Researcher: The target is a metal-binding protein from Legionellales, possibly one domain of it: MVFLFNIIIFMNLNKHALINKPVHEIFVLNERLPSFINDKVEIKCTYSVKQLTDFYELSLITASVLPIICQRCLEVFSYDYHNQTQLAICQNIQKAQDLMAEYEVILSETGHINLPDILIDELYLWAPDKHLNLNECQTHKSTV

The starting minibinder is: RRQQIRNLTKRFRLFLIRFMEIFLEELEKASEEDREEVVERYSEELEKFAEVNERKVEKVEAQ

Co-folded model of the target and the binder:
């Protein structure tokens, strides 16, 4: 069975830990995106799951070209987005406290996660909402 | 820079949403006589998580 775009929204962490290698998948996200992202996004994702004693470690490598509406000048620009993160997926609330000191923790008692939702959260955290270089911002460009 | 503190706050909110979903599910399953103990136990856990997050924020502010 193929992971169809956004149709299979829950991932079984135990099964993915048994795969024991990175998985490459493309996600098309169109719902609940940050307002400064102008259109649907295609995210190339490489992920792997490692089972540890008290939690699963989810490793994510993501790449996309994001259509950003600069919140300074309101022009749309393309941002070459790359992100790498490791998340601790914890089934036991009592153990999450110790993990939270060292990891970014996601609680999942069932051992299942919604990877598209996690990718959307990462966009809220890391995607820029304005030009990083003021020379590229409409208010600072010379007119010809 | 201050972006690190904003990110810590956003991550803690996401964590709390999932924590509250678990708490409410446990509360719904609990018998009437057990509900007070469930509330007390989860209240203690919430305080501990808030302390951990506060220490993370303080560490960033001290840089």
């Amino acid at each position: 069975m193929v992971f169809l775009f956004n149709i299979i929204i829950f991932m079984n962490l135990n099964k993915h830990a048994l795969i024991n290698k990175p998985v490459h998948e493309i996600f098309v996200l169109n719902e609940r995106l940050p307002s400064f992202i102008n259109d649907k996004v295609e995210i190339k994702c490489t992920y792997s799951v490692k089972q540890l004693t008290d939690f699963y470690e989810l490793s994510l490598i993501t790449a996309s070209v994001l259509p950003i509406i600069c919140q300074r000048c309101l022009e749309v620009f393309s941002y070459d987005y790359h992100n790498q993160t490791q998340l601790a997926i914890c089934q036991n609330i009592q153990k999450a406290q110790d993990l939270m000191a060292e990891y970014e923790v996601i609680l999942s008692e069932t051992g299942h996660i919604n990877l598209p939702d996690i990718l959307i959260d990462e966009l809220y955290l890391w995607a820029p909402d304005k030009h990083l270089n003021l020379n590229e911002c409409q208010t600072h460009k010379s007119t010809v | 820079r201050r972006q690190q503190i904003r990110n810590l706050t956003k991550r803690f909110r996401l964590f709390l949403i999932r924590f509250m979903e678990i708490f409410l599910e446990e509360l719904e399953k609990a018998s009437e006589e057990d509900r007070e103990e469930v509330v007390e136990r989860y209240s203690e856990e919430l305080e501990k998580f808030a302390e951990v997050n506060e220490r993370k924020v303080e560490k960033v502010e001290a840089q």

Modeller: Every structure and binding effect discussed here is a computational prediction rather than a measurement.

Researcher: What does mutating the binder's Lys48 to Tyr do?

Modeller: Predicted affinity decreases. Lys48, in helix 2, lies against the target's Gln97. With tyrosine there is no reliable pose, so the cause is unclear. The starting sequence remains the working design.

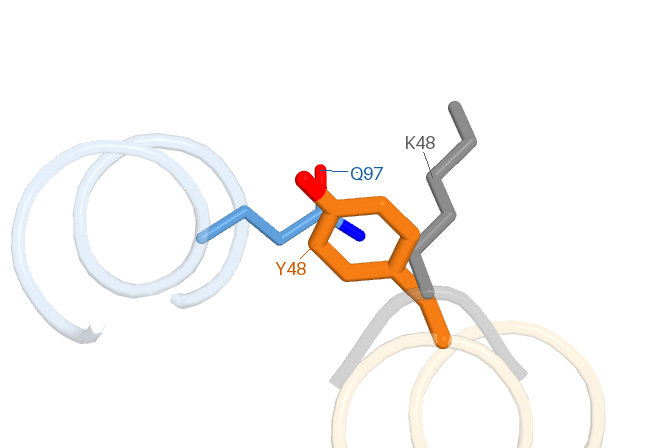
Lys48 to Tyr near the target's Gln97, with the old side chain gray, the new one orange and target residues blue. Here and below, any dashes link polar atoms that lie close in one sampled model; the text counts only contacts that most of the models share.

Researcher: What about Gln3 to Asp with Glu45 to Ala?

Modeller: Computed binding hardly moves, and neither is kept. In helix 1, Gln3 grazes the target's Leu125, while aspartate finds no lasting partner. In helix 2, Glu45 brushes the target's Ile93 and Gln94, and alanine brushes Ile93 and Gln97. These contacts are all marginal.

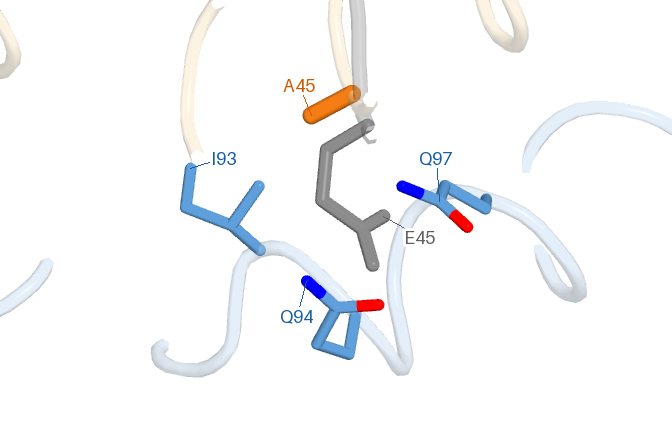
Glu45 to Ala beside the target's Ile93, Gln94 and Gln97.

Researcher: And Phe19 to Asn?

Modeller: The modelled interaction gets weaker, so Phe19 stays. From helix 1, its ring covers the target's Ile93 and Leu107. The variant's placement is uncertain, but a small polar amide is probably a poor partner for those hydrocarbon side chains.

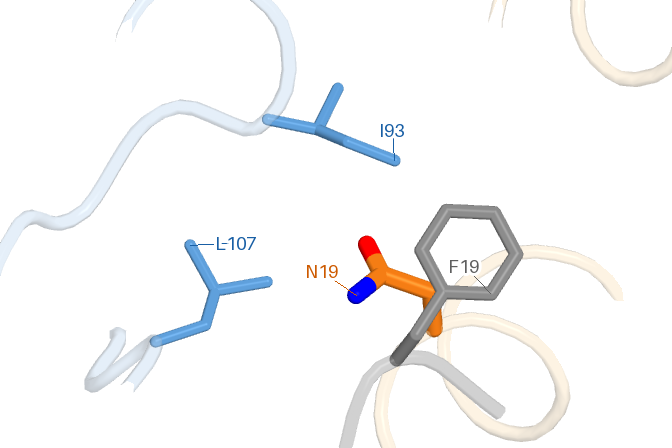
Phe19 to Asn with the target's Ile93 and Leu107.

Researcher: How does Glu45 to Leu fare?

Modeller: Predicted affinity increases, and this becomes the working design. Leucine settles against the target's Ile93 and Gln94, which glutamate only skimmed. The binder's Val52 also gains the target's Gln97, while its Tyr42 leaves Ile93. Since the alanine variant made little difference, added nonpolar contact seems more important than removing the charge.

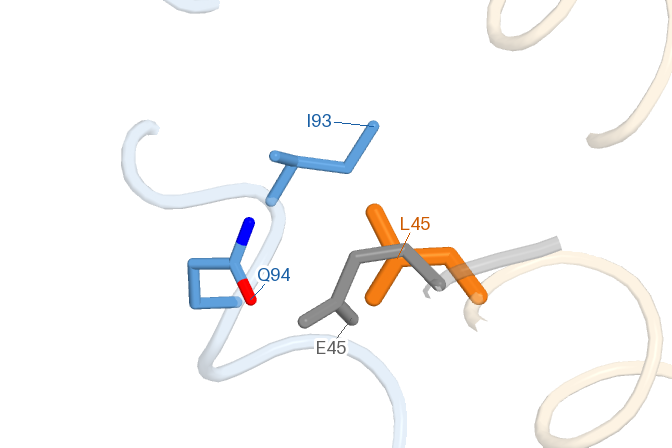
Glu45 to Leu against the target's Ile93 and Gln94.

Researcher: What happens with Arg18 to Phe?

Modeller: Computed binding goes down sharply, and Arg18 is retained. This helix 1 arginine rests on the target's Leu107. A ring might seem a natural partner for leucine, but no dependable complex emerges to explain the loss.

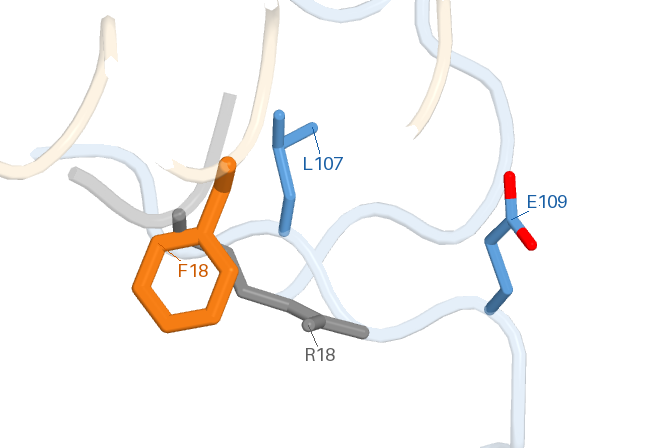
Arg18 to Phe near the target's Leu107 and Glu109.

Researcher: And Leu8 to His?

Modeller: Predicted affinity is essentially unchanged, so Leu8 stays. Either side chain only grazes the target's Glu104, suggesting that this part of helix 1 contributes little.

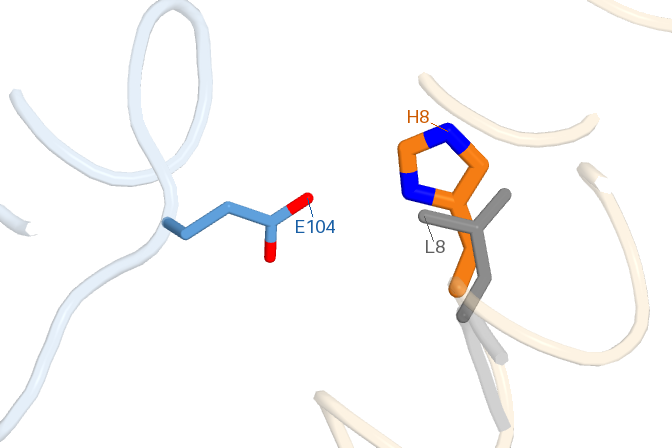
Leu8 to His near the target's Glu104.

Researcher: What about Leu14 to Ile together with Ile17 to Arg?

Modeller: The pair is favored by the calculation and joins the working design. Both sit in helix 1. Ile14 keeps leucine's contacts with the target's Asp121 and Leu125. Ile17 had no steady partner, whereas arginine forms salt bridges to the target's Asp117 and Asp121, though it also meets the like-charged Arg32.

The binder shifts too: its Arg18 gains a salt bridge to the target's Glu104, and its Arg11 loses one to Glu122. Charge pairing plausibly helps, but neither mutation can be credited alone.

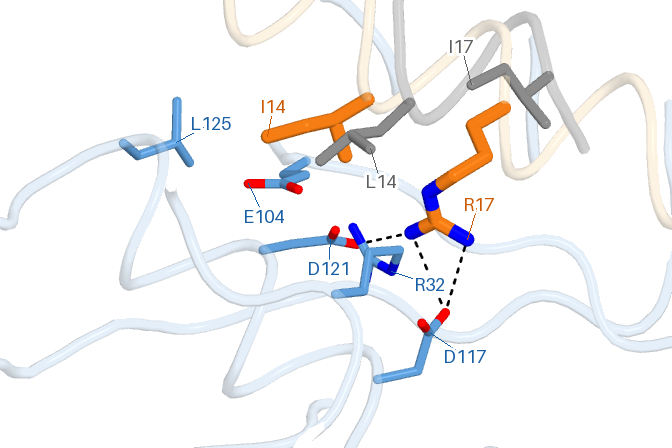
Leu14 to Ile and Ile17 to Arg with the target's Arg32, Glu104, Asp117, Asp121 and Leu125.

Researcher: How about Lys48 to Leu with Val52 to Ile?

Modeller: That variant is predicted to bind much more weakly and is dropped. In helix 2, position 48 keeps the target's Gln97 but loses Met100, while position 52 keeps Met100 and adds Gln97. The pose moves, breaking the salt bridges from the binder's Arg17 to the target's Asp117 and from Arg18 to Glu104. That may outweigh the contacts gained elsewhere, though either mutation could be responsible.

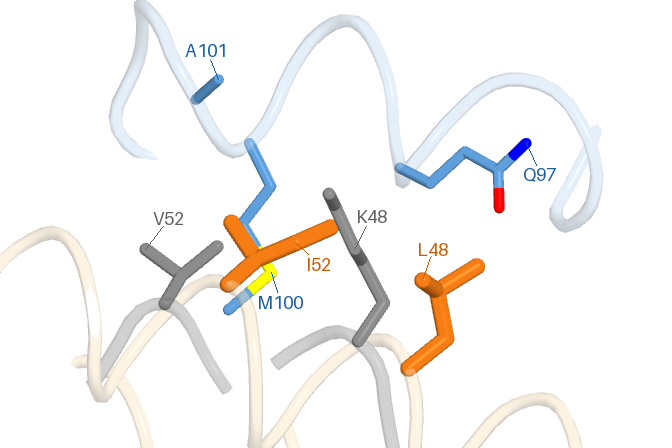
Lys48 to Leu and Val52 to Ile with the target's Gln97, Met100 and Ala101.

Researcher: What does Arg18 to Tyr do?

Modeller: The modelled interaction gets stronger, and Tyr18 is carried forward. Arginine touched the target's Ile106 and formed salt bridges to Glu104 and Asp121. Tyrosine gives up those bridges and lies across Ile106 and Leu107. As the pose adjusts, the binder's Phe12 reaches the target's Met100 and Phe15 reaches Val105, while Arg17 loses Asp117.

Better nonpolar packing may compensate for the lost charge pairs. Phenylalanine fared badly here, but in an earlier working design, so the difference could reflect either the hydroxyl or the changed surroundings.

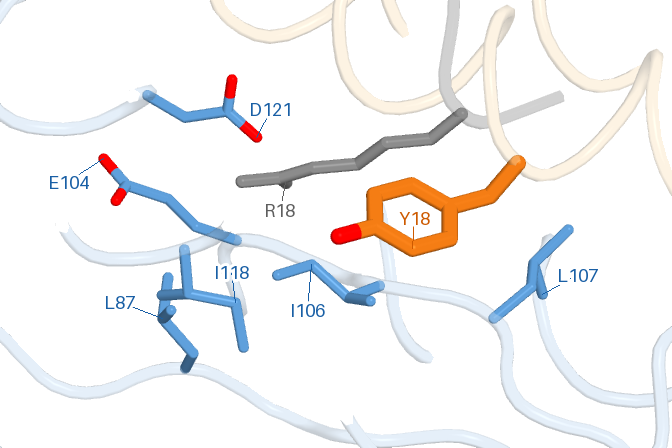
Arg18 to Tyr among the target's Leu87, Glu104, Ile106, Leu107, Ile118 and Asp121.

Researcher: And Arg41 to Glu?

Modeller: Computed binding stays about level, and it isn't adopted. Arg41, in helix 2, has no stable target contact, while glutamate hydrogen-bonds to the target's Gln94. Such a bond may gain little over bonding to water.

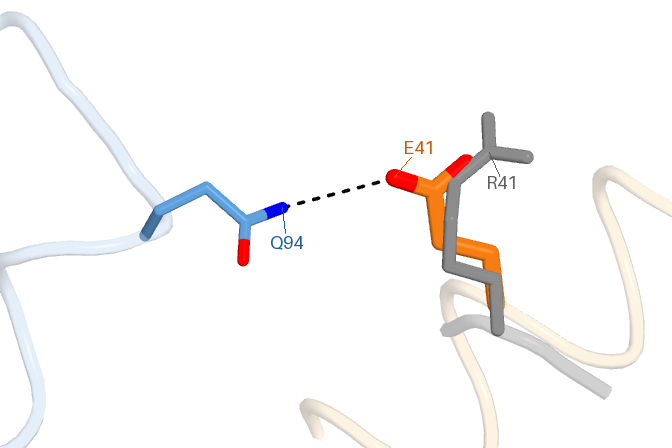
Arg41 to Glu beside the target's Gln94.

Researcher: What about Arg55 to Val?

Modeller: It is strongly disfavored by the calculation and set aside. Arg55 only brushes the target's Gln97, yet the variant has no trustworthy pose. That faint contact doesn't explain the loss, though valine's branched side chain may suit helix 2 poorly.

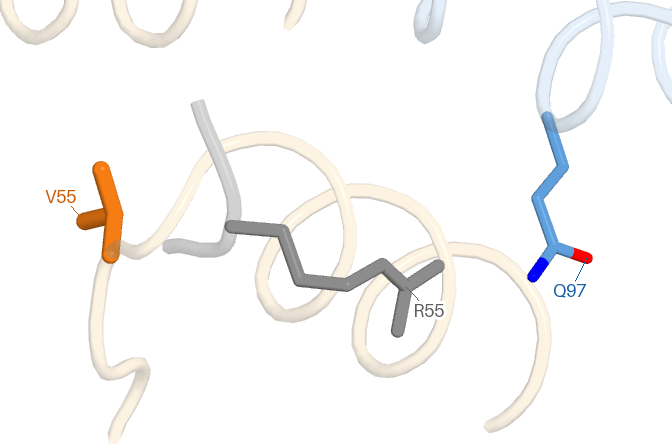
Arg55 to Val near the target's Gln97, with the variant laid onto the earlier design's pose.

Researcher: How does Phe15 to Tyr fare?

Modeller: Predicted affinity decreases steeply, so Phe15 stays. From helix 1, it nestles among the target's Ala96, Met100, Val105 and Leu107. The variant cannot be placed with confidence, but that nonpolar patch may offer neither room nor a partner for a hydroxyl.

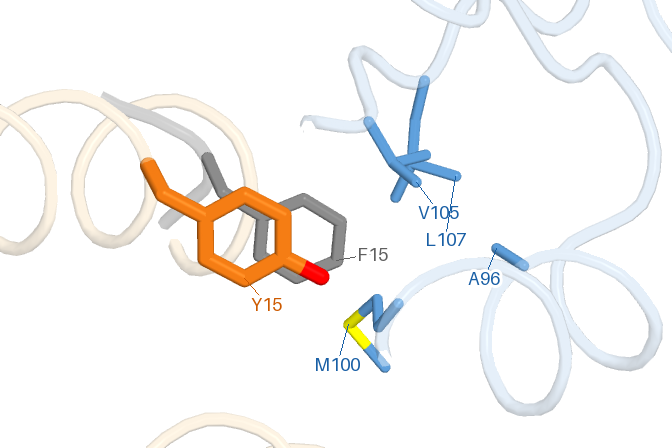
Phe15 to Tyr among the target's Ala96, Met100, Val105 and Leu107.

Researcher: And Phe15 to Met?

Modeller: Computed binding goes far down, and phenylalanine is kept. Methionine holds the target's Met100 and Leu107 but misses Ala96 and Val105. Together with the tyrosine result, this suggests the patch needs both the ring's shape and its nonpolar character.

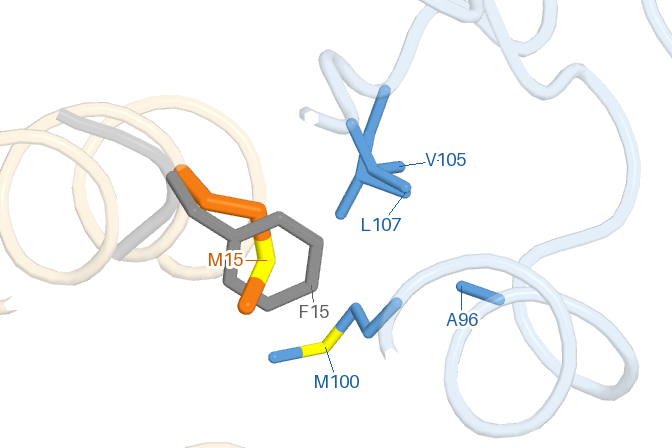
Phe15 to Met among the target's Ala96, Met100, Val105 and Leu107.

Researcher: What happens with Arg55 to Gln?

Modeller: The calculation shows no real change, and Arg55 remains. Glutamine loses the faint contact with the target's Gln97 at no evident cost. Charge seems dispensable here, which fits the idea that valine troubled the helix itself.

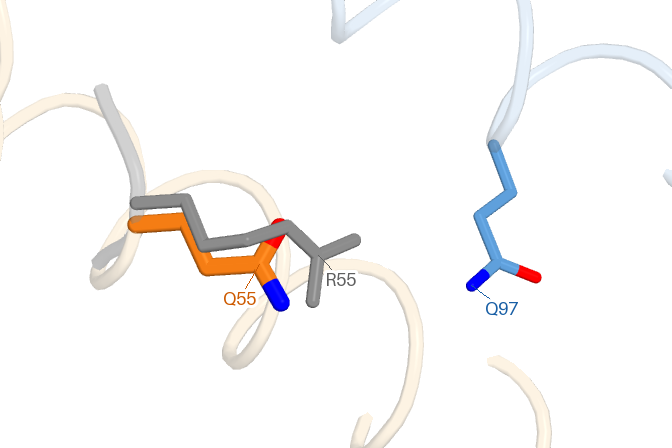
Arg55 to Gln near the target's Gln97.

Researcher: What about Leu45 to Trp with Lys56 to Tyr?

Modeller: The modelled interaction gets weaker, so neither is kept. Trp45 retains the target's Ile93 and adds Gln94. Lys56, in helix 2, hydrogen-bonds to the target's backbone at Met100 and Tyr103, whereas tyrosine bonds to the backbone at Ala101. The binder's Arg11 also loses its salt bridge to the target's Glu104. Those lost polar contacts may matter, but the mutations' effects can't be separated.

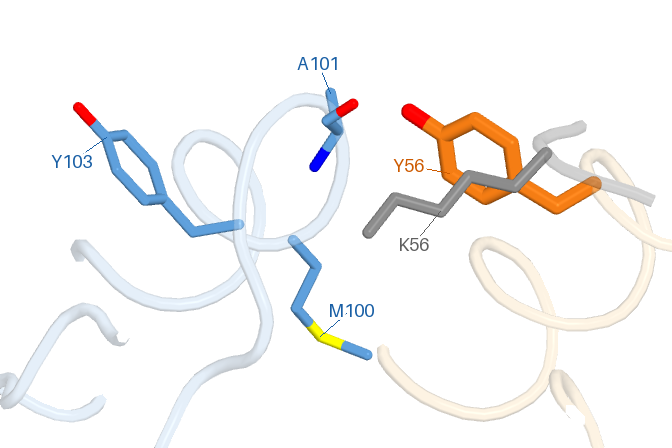
Lys56 to Tyr with the target's Met100, Ala101 and Tyr103.

Researcher: And Phe15 to Met combined with Phe49 to Trp?

Modeller: This variant is predicted to bind far more weakly and is discarded. Phe49, in helix 2, contacts the target's Ile93, Ala96, Gln97 and Met100, sharing a patch with Phe15. No convincing pose survives the double change. Met15 was already very costly alone, so tryptophan's own effect is unknown.

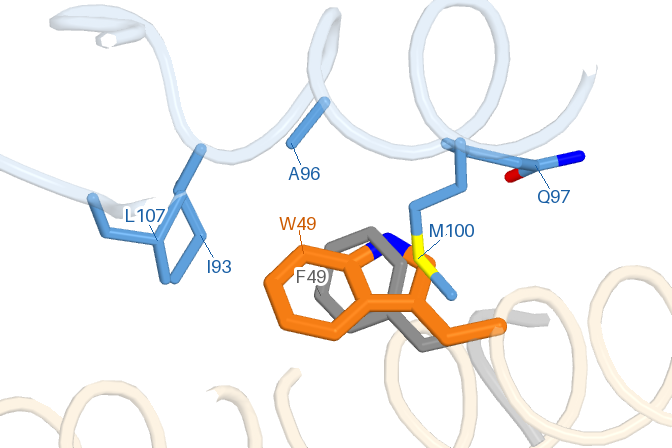
Phe49 to Trp with the target's Ile93, Ala96, Gln97, Met100 and Leu107.

Researcher: What does Leu45 to Phe do?

Modeller: Predicted affinity decreases greatly, and leucine stays. Its contact with the target's Ile93 gives way to an unresolved pose. Bulk alone is a doubtful explanation, since the variant carrying the larger tryptophan lost less.

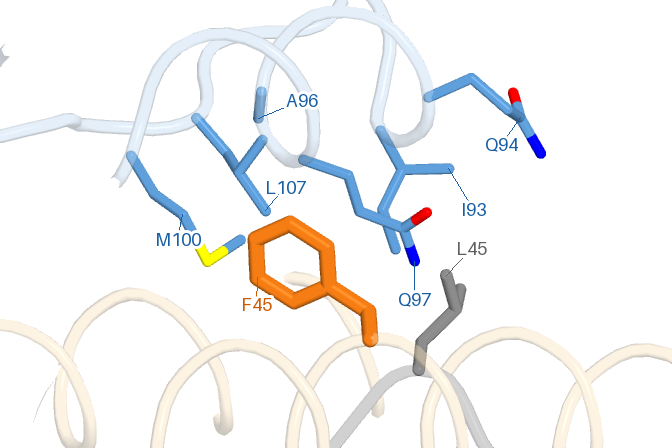
Leu45 to Phe with the target's Ile93, Gln94, Ala96, Gln97, Met100 and Leu107.

Researcher: And Leu45 to Val?

Modeller: The calculation heavily disfavors it, so it isn't kept. Valine still touches the target's Ile93, but the binder's Tyr18 loses the target's Leu107 and Val52 loses Gln97. Leucine's particular shape may help seat both helices.

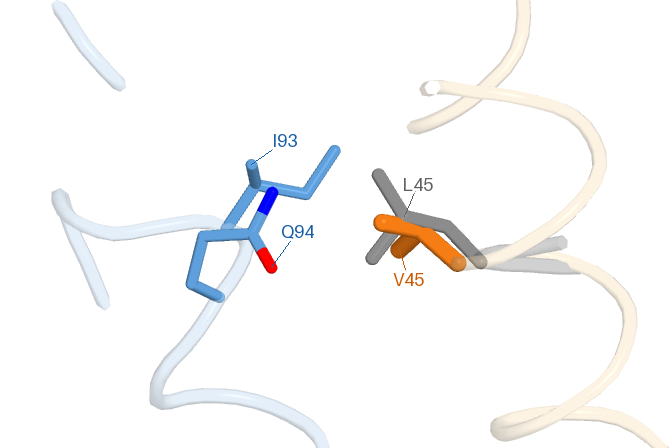
Leu45 to Val beside the target's Ile93 and Gln94.

Researcher: How about Phe49 to Ala?

Modeller: Computed binding goes down a long way, and Phe49 remains. Alanine keeps the target's Met100 but loses Ile93, Ala96 and Gln97, and the binder's Phe15 slips off Val105. Removing the ring probably leaves a hollow in the interface.

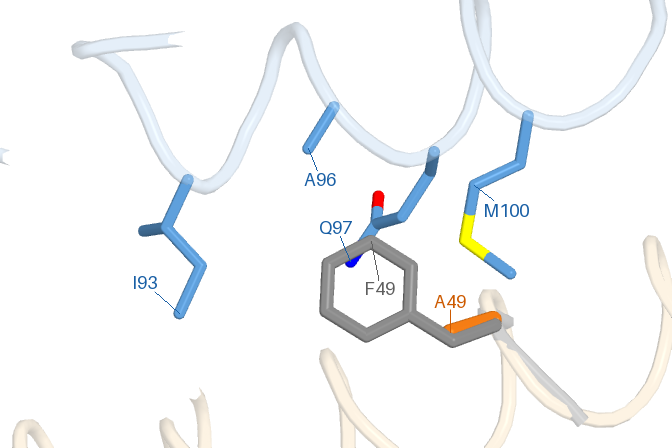
Phe49 to Ala with the target's Ile93, Ala96, Gln97 and Met100.

Researcher: Which design comes out best overall?

Modeller: The one carrying Leu14 to Ile, Ile17 to Arg, Arg18 to Tyr and Glu45 to Leu. It is predicted to bind much more tightly than the start, with a confidently modelled interface: RRQQIRNLTKRFRIFLRYFMEIFLEELEKASEEDREEVVERYSELLEKFAEVNERKVEKVEAQ

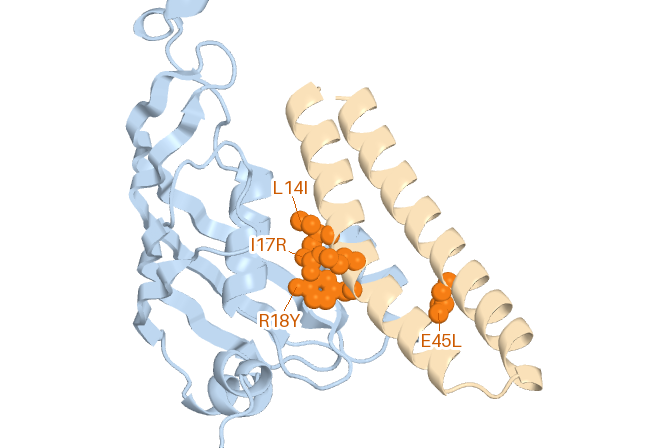
The whole final complex, with the target pale blue, the binder pale orange and side chains that differ from the start as orange spheres.

Researcher: What does this target want from a binder?

Modeller: The predictions favor well-fitted nonpolar cover over the target's Ile93, Ala96, Met100 and Val105 to Leu107. On the binder, that means phenylalanine at 15, 19 and 49, leucine at 45 and, in this setting, tyrosine at 18.

Around that core, the best design pairs its Arg11 with the target's Glu104 and Glu122, Arg17 with Asp121, and Lys56 with the backbone, though no variant isolates their contributions. Binder positions 3, 8 and 41 tolerate the changes tried.

The predictions argue against shrinking the core phenylalanines, adding a hydroxyl at 15, using valine or phenylalanine at 45, putting tyrosine at 48, or placing valine at 55. Hydrophobicity alone doesn't appear to be enough, as shape matters too.